# Designing a nanobody against a DUF47 family protein

Target, a DUF47 family protein from Ignisphaera aggregans: MNRTNIVQMLEDTVYKHSRYVERCKIALKRVSQGKKLDKLNEGLSNLAKLSKRLEEILRFISDSLSSKNLSIEEIESIATITFYIYEVSVEEERVIWLKYAKEFSNEQQIEDVNAHLMRLEHLKNVAKEVLDNVEKCSTFLFR

Starting nanobody, numbered sequentially along its chain: EVQLVESGGGLVQAGGSLRLSCVASGITSNLDSIAWYRQPPGNERDWVATILRNLEFYADSVKGRFTVSRDNAKNTLYLQMNSLEPEDTATYYCWDFLRKIWGQGTLVTVSS

Structure prediction before any mutation:
Amino acid sequence: MNRTNIVQMLEDTVYKHSRYVERCKIALKRVSQGKKLDKLNEGLSNLAKLSKRLEEILRFISDSLSSKNLSIEEIESIATITFYIYEVSVEEERVIWLKYAKEFSNEQQIEDVNAHLMRLEHLKNVAKEVLDNVEKCSTFLFR
Amino acid sequence: EVQLVESGGGLVQAGGSLRLSCVASGITSNLDSIAWYRQPPGNERDWVATILRNLEFYADSVKGRFTVSRDNAKNTLYLQMNSLEPEDTATYYCWDFLRKIWGQGTLVTVSS
Repeated sequence: MNRTNIVQMLEDTVYKHSRYVERCKIALKRVSQGKKLDKLNEGLSNLAKLSKRLEEILRFISDSLSSKNLSIEEIESIATITFYIYEVSVEEERVIWLKYAKEFSNEQQIEDVNAHLMRLEHLKNVAKEVLDNVEKCSTFLFR
Repeated sequence: EVQLVESGGGLVQAGGSLRLSCVASGITSNLDSIAWYRQPPGNERDWVATILRNLEFYADSVKGRFTVSRDNAKNTLYLQMNSLEPEDTATYYCWDFLRKIWGQGTLVTVSS
């Protein structure tokens, strides 16, 4: 996998995730106004697929950092996008799942939400790992 | 080596505008590892905005009101803040998360 493809893949996936965050916010407002759940469920399904995809890409990046010769530009791009995922994307999706849980109170739906929150913790941990590895790379490269 | 210097803060009435600058010295690449943060009085630092090559990202509280941009020739990031509200009162910082360097901050006070 060349450096342009991996950075572009991560960037595109983060962008799509942010779009579904906004769609889910709109759909949650409509549900709280008594409208049907169909668009919310579709939005949540896609949001979860995208955050799982982010984790997959970040795991690949983490494995590749020690075995690939990445340019300074590529390292900076990875760090920027991963920082956004770590600091913003995870939290935005967490809030959506918590608001979704507020609209429903049955035990099965709460368990499903908890599973998604656990998945987001895994994503956050992988993002942290990438940021730590990028810091190690930048220390060696910039000293 | 790398230094970040924020400027452009001041006192402004609610509804007003300010443009903040973050001048980065010692960086020879694009400004892709620098984000804007703010620290309201007595609170933690909060993320505000990030510019990444093809994308701009904003905290919900500032979307539609703030615009981030950069001028690579001047090694400067900008934060255009419009429709300011009293809750925007904070010290605003640049953060280079790759090099773990904060700027000194610039104070923005929004009066009601």

All structures and binding outcomes here are computed predictions, not measurements.

## Mutant 1: S to G at position 29, L to F at position 52, R to F at position 53

Problem: Binder S29 hydrogen-bonds to target E76, L52 rests against target T80 and I81, and R53 salt-bridges target E11. What do a glycine and two rings change?

Solution: The mutant is predicted to bind far worse, so the starting design remains the incumbent. No reliable pose emerges, though removing two polar partners of target glutamates may contribute.

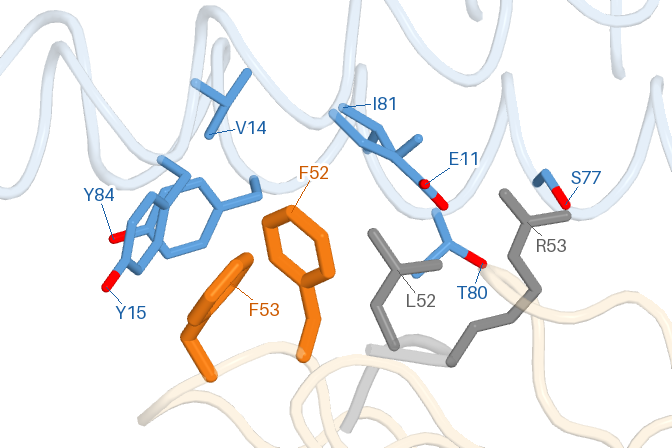
L to F at position 52 and R to F at position 53, with old side chains gray, new ones orange, and target residues, including E11 and I81, blue. The close-ups each come from a single predicted structure, whose polar contacts are dashed; a bond that most other predictions lack is treated as absent in the text.

## Mutant 2: L to K at position 52, N to Y at position 54

Problem: Binder L52 contacts target T80 and I81, while N54 grazes target E11. Do lysine and tyrosine suit CDR2?

Solution: Binding is less likely, by the model, and the incumbent stays. The pose is uncertain, but lysine's charge plausibly fits poorly beside hydrophobic target I81.

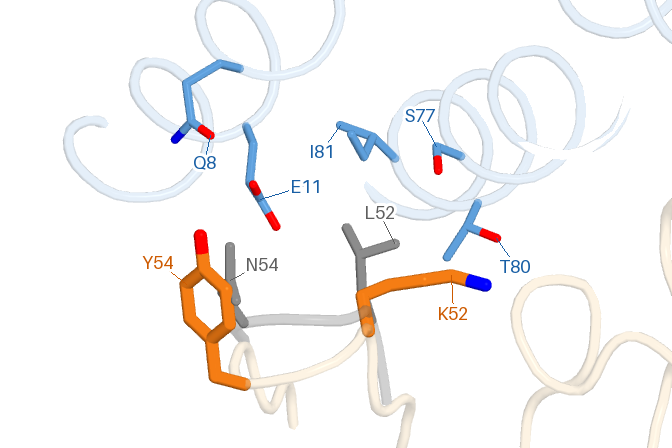
L to K at position 52 and N to Y at position 54, overlaid on the incumbent's pose near target E11 and I81.

## Mutant 3: S to G at position 33, R to P at position 53

Problem: Binder S33 skims target T80, and R53 pairs with target E11. What follows from replacing both?

Solution: This mutant is predicted to bind better and becomes the incumbent. The G33 backbone hydrogen-bonds to target T80, and P53 meets target E11 and I81. Proline may shape CDR2 favorably, since binder N54 and L55 gain backbone hydrogen bonds to target E11.

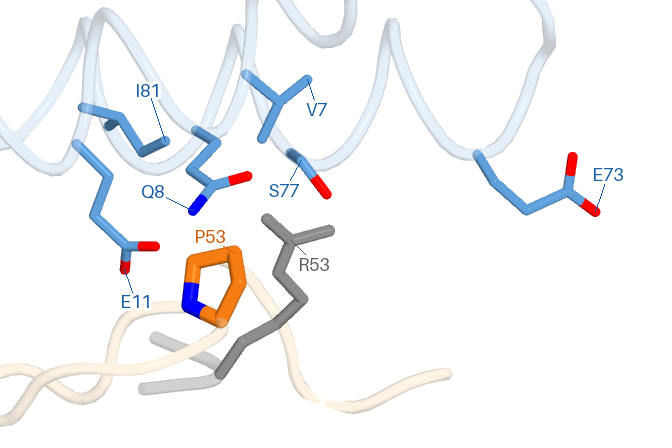
R to P at position 53, near target E11, S77 and I81.

## Mutant 4: N to R at position 54, F to A at position 97

Problem: Binder N54 hydrogen-bonds to target E11, and F97 lies against target T80 and F83. How does lengthening one and shortening the other fare?

Solution: The model makes binding far more likely, and both mutations carry forward. R54 salt-bridges target E11 and D12, while A97 still touches target F83. Binder L98 gains target I75 and V134, perhaps because alanine lets CDR3 settle closer. Neither mutation can be credited alone.

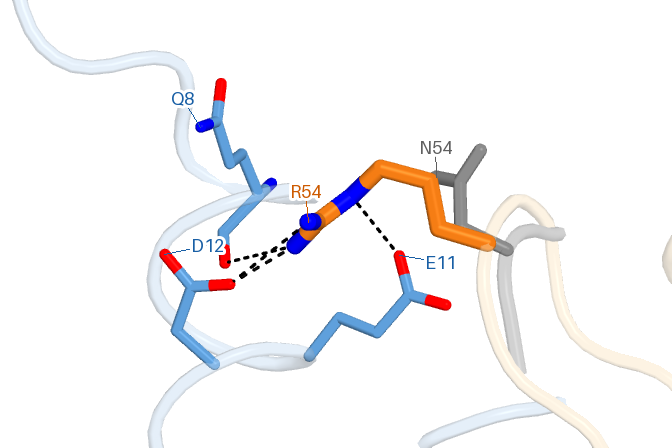
N to R at position 54, near target Q8, E11 and D12.

## Mutant 5: P to R at position 53, R to N at position 54, A to F at position 97

Problem: Binder P53 touches target E11 and S77, R54 bridges target E11 and D12, and A97 meets target F83. What if the original residues return?

Solution: The mutant is predicted to bind far worse and is dropped. R53 regains its salt bridge to target E11, but N54 makes no lasting contact. F97 touches more target residues, yet binder L98 loses target I75, suggesting that the ring displaces its neighbor.

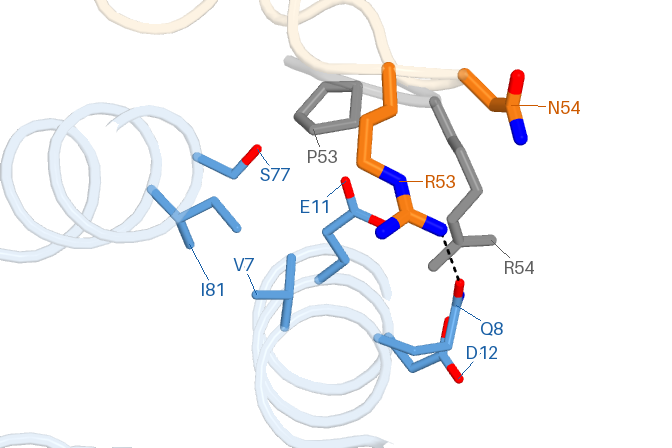
P to R at position 53 and R to N at position 54, near target E11 and D12.

## Mutant 6: D to N at position 32, I to L at position 51, K to R at position 100

Problem: Binder D32 hydrogen-bonds through its backbone to target T80, which binder I51 grazes. Binder K100 bridges target D132 and E135, near positive target K128. Do conservative mutations matter?

Solution: Together they are predicted to bind better, giving a new incumbent. N32 hydrogen-bonds to the backbone of target E73, L51 stays peripheral, and R100 keeps both salt bridges without the close approach to target K128. Reduced charge repulsion may explain the gain.

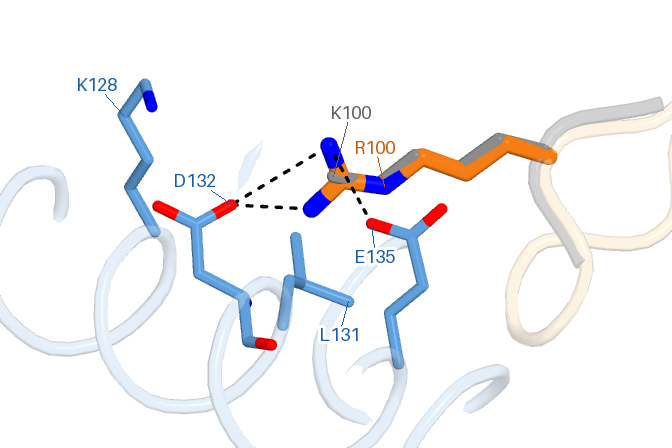
K to R at position 100, near target K128, D132 and E135.

## Mutant 7: G to S at position 33, A to N at position 97

Problem: Binder G33 hydrogen-bonds to target T80, and A97 touches target F83. How do larger, polar residues compare?

Solution: The model rates binding less likely, so the incumbent holds. Both contacts persist, and S33 adds target E76. The contacts leave the decline unexplained, although asparagine may suit an aromatic neighbor poorly.

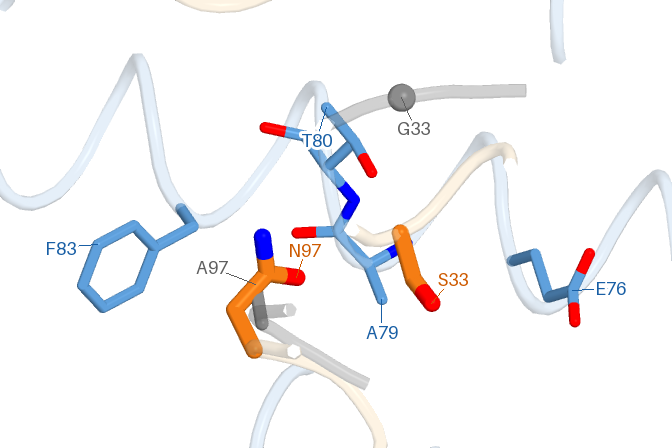
G to S at position 33 and A to N at position 97, near target T80 and F83.

## Mutant 8: W to V at position 95, R to K at position 99

Problem: Binder W95 leans on target F83, and R99 salt-bridges target E76. What do smaller CDR3 side chains do?

Solution: Predicted binding is about the same, and the incumbent stays. V95 still reaches target F83, while K99 hydrogen-bonds to target S138 and T139, possibly offsetting the lost salt bridge.

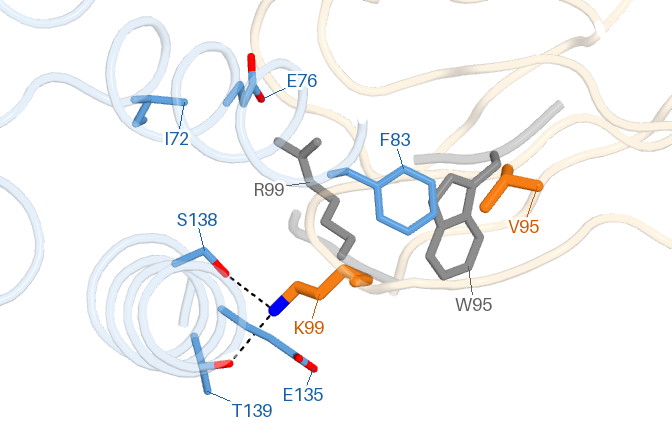
W to V at position 95 and R to K at position 99, near target E76, F83 and S138.

## Mutant 9: N to G at position 30, N to Y at position 32, A to L at position 97

Problem: Binder N30 brushes target E73 and E76, N32 hydrogen-bonds to target E73, and A97 meets target F83. What does more hydrophobic surface bring?

Solution: Binding becomes far less likely, by the model, and nothing carries forward. G30 stays marginal, Y32 contacts target E73 and E76, and L97 contacts target T80 and F83. Binder L98 again loses target I75, consistent with crowding from position 97.

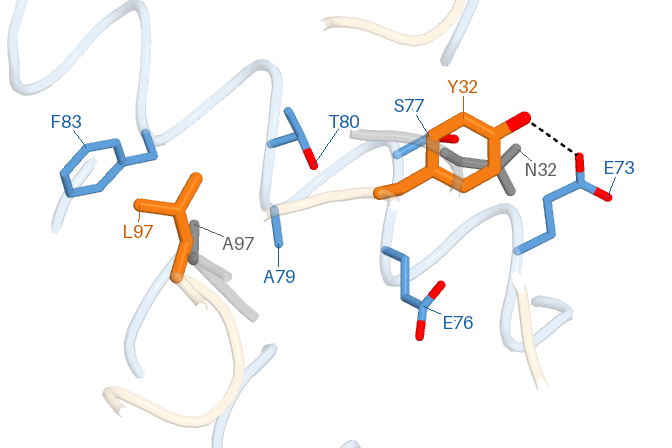
N to Y at position 32 and A to L at position 97, near target E73, E76 and F83.

## Mutant 10: N to R at position 32, F to R at position 57, L to I at position 98

Problem: Binder N32 contacts target E73; F57 covers target V14, Y15, S18 and Y84; and L98 nestles among target I75, E76, A79, V134 and S138. How do the replacements fit?

Solution: They are predicted to bind worse than the incumbent. R32 hydrogen-bonds to target S77, and R57 to target S18 and Y84, while I98 retains only target E76 and A79. The new polar bonds probably cannot repay the lost hydrophobic packing.

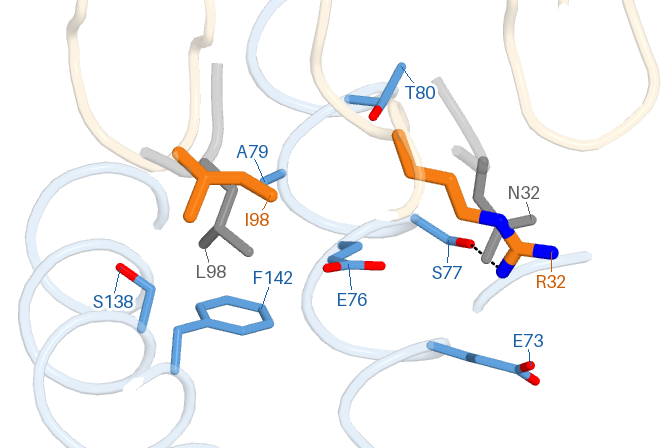
N to R at position 32 and L to I at position 98, near target E76, S77 and A79.

## Mutant 11: T to R at position 50, L to M at position 55

Problem: Binder T50 hardly reaches target T80 and Y84, while L55 rests on target E11 and Y15. What does extra length do?

Solution: This mutant is less likely to bind, by the model, and is set aside. R50 hydrogen-bonds to target T80 and salt-bridges target E87, and M55 keeps leucine's partners. Accommodating arginine may disturb other contacts: binder Y37 loses target F83, and N32 loses target E73.

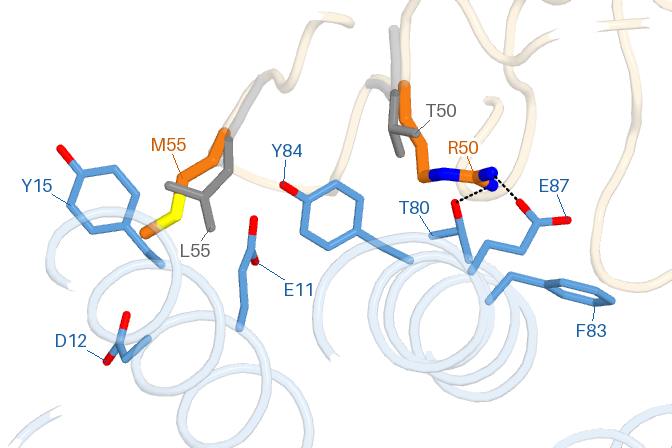
T to R at position 50 and L to M at position 55, near target Y15, Y84 and E87.

## Mutant 12: P to L at position 53, R to H at position 99

Problem: Binder P53 sits against target S77, and R99 pairs with target E76. Can leucine and histidine serve here?

Solution: The pair is predicted to bind far worse, leaving the incumbent in place. The L53 backbone hydrogen-bonds to target E11, and H99 contacts target F142. Mutant 8 tolerates losing the same salt bridge, so the loss of proline's rigidity may matter more.

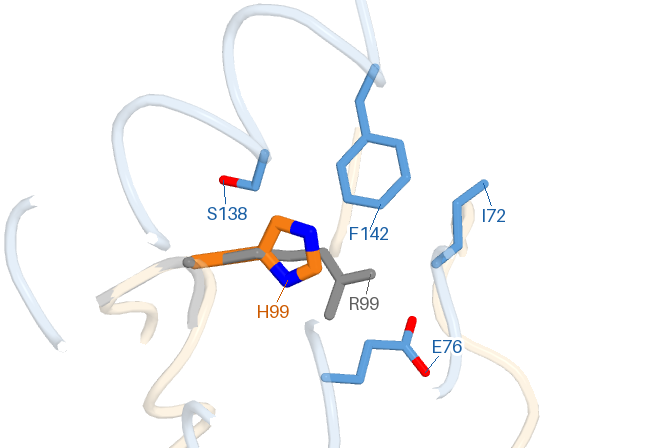
R to H at position 99, near target E76 and F142.

## Mutant 13: L to I at position 52, P to K at position 53

Problem: Binder L52 touches target T80 and I81, and P53 touches target S77. How does CDR2 take an isomer and a charge?

Solution: The model finds binding less likely, and the incumbent remains. Both new residues contact target E11, but lysine forms no salt bridge, and binder F57 loses target V14. A looser loop is again a plausible cause.

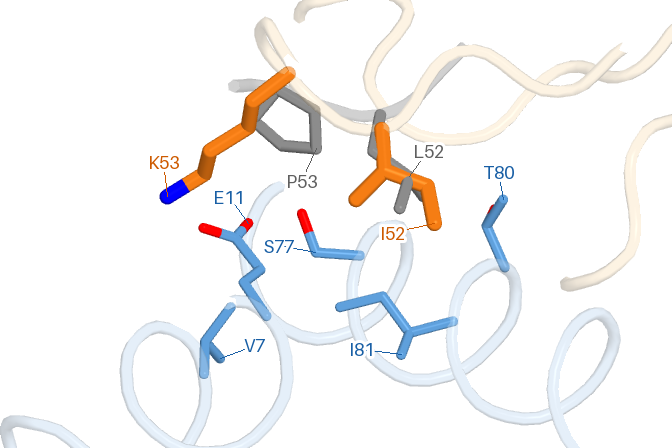
L to I at position 52 and P to K at position 53, near target E11, S77 and I81.

## Mutant 14: N to K at position 30, N to H at position 32

Problem: Binder N30 skirts target E73 and E76, and N32 hydrogen-bonds to target E73. How does this acidic patch receive lysine and histidine?

Solution: Predicted binding is essentially unchanged, so neither mutation is kept. K30 remains at the fringe, apparently too distant to pair. H32 loses the hydrogen bond but still rests on target E73.

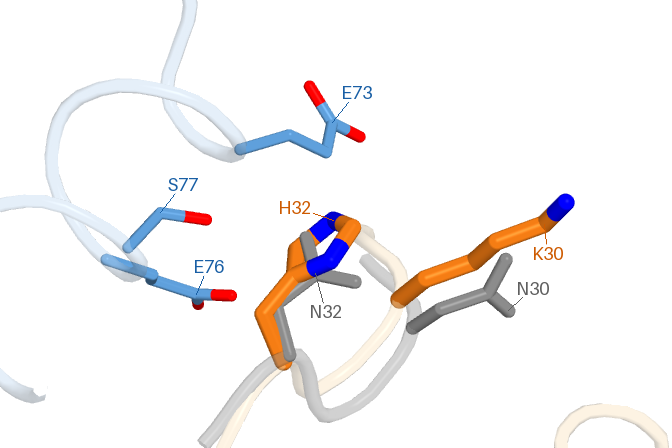
N to K at position 30 and N to H at position 32, near target E73 and E76.

## Mutant 15: S to T at position 29, A to T at position 97

Problem: Binder S29 hydrogen-bonds to target E76, and A97 contacts target F83. What do two threonines do?

Solution: The mutant is predicted to bind far worse and is discarded. Both contacts survive, T29 adds target I72 and E73, and T97 hydrogen-bonds to target T80. Binder N32 loses target E73, but the contacts do not explain so large a drop. Branching at position 97 may fit poorly.

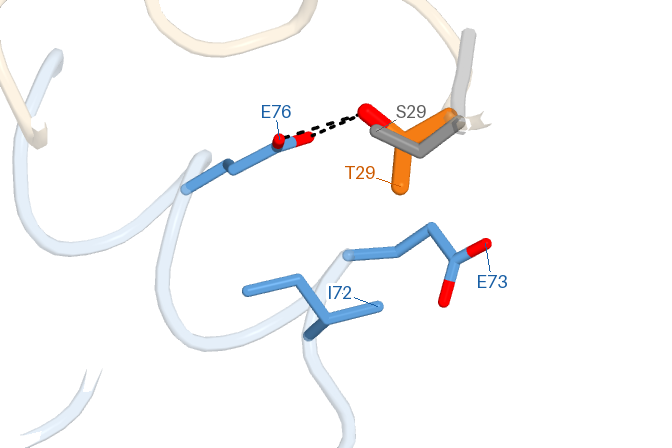
S to T at position 29, near target I72, E73 and E76.

## What the predictions favor

The best design, mutant 6, combines the mutations of mutants 3, 4 and 6. It has a confidently modeled interface and is predicted to bind far better than the start.

Final nanobody: EVQLVESGGGLVQAGGSLRLSCVASGITSNLNGIAWYRQPPGNERDWVATLLPRLEFYADSVKGRFTVSRDNAKNTLYLQMNSLEPEDTATYYCWDALRRIWGQGTLVTVSS

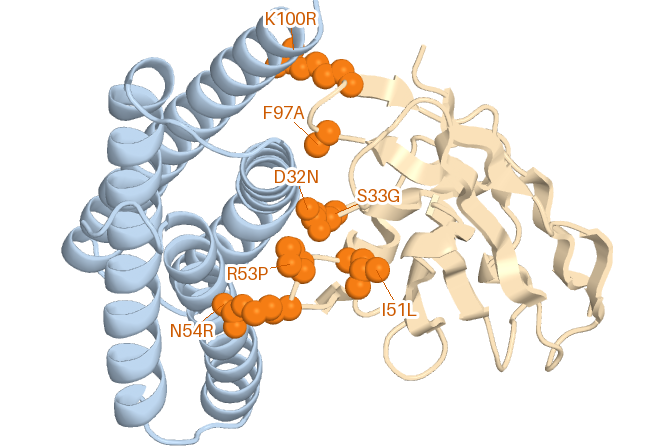
The final complex, with the target pale blue, the binder pale orange, and side chains that differ from the start as orange spheres.

Because the mutations come in groups, preferences at single positions are inferences. The predictions favor compact binder residues against the target helix bearing S77, T80 and F83: G33, P53 and A97. They also favor positive side chains that reach acidic partners, with binder R54 at target E11 and R100 at target D132 and E135.

Hydrophobic binder residues supply the packing: W47 on target Y84 and V88, L52 on target I81, L55 and F57 around target Y15, and L98 among target I75, A79 and V134. Binder positions 30, 32, 95 and 99 tolerate some variation.

The predictions argue against enlarging binder A97, replacing P53, or putting charges at binder positions 50, 52 and 57, even when the new side chain makes extra contacts.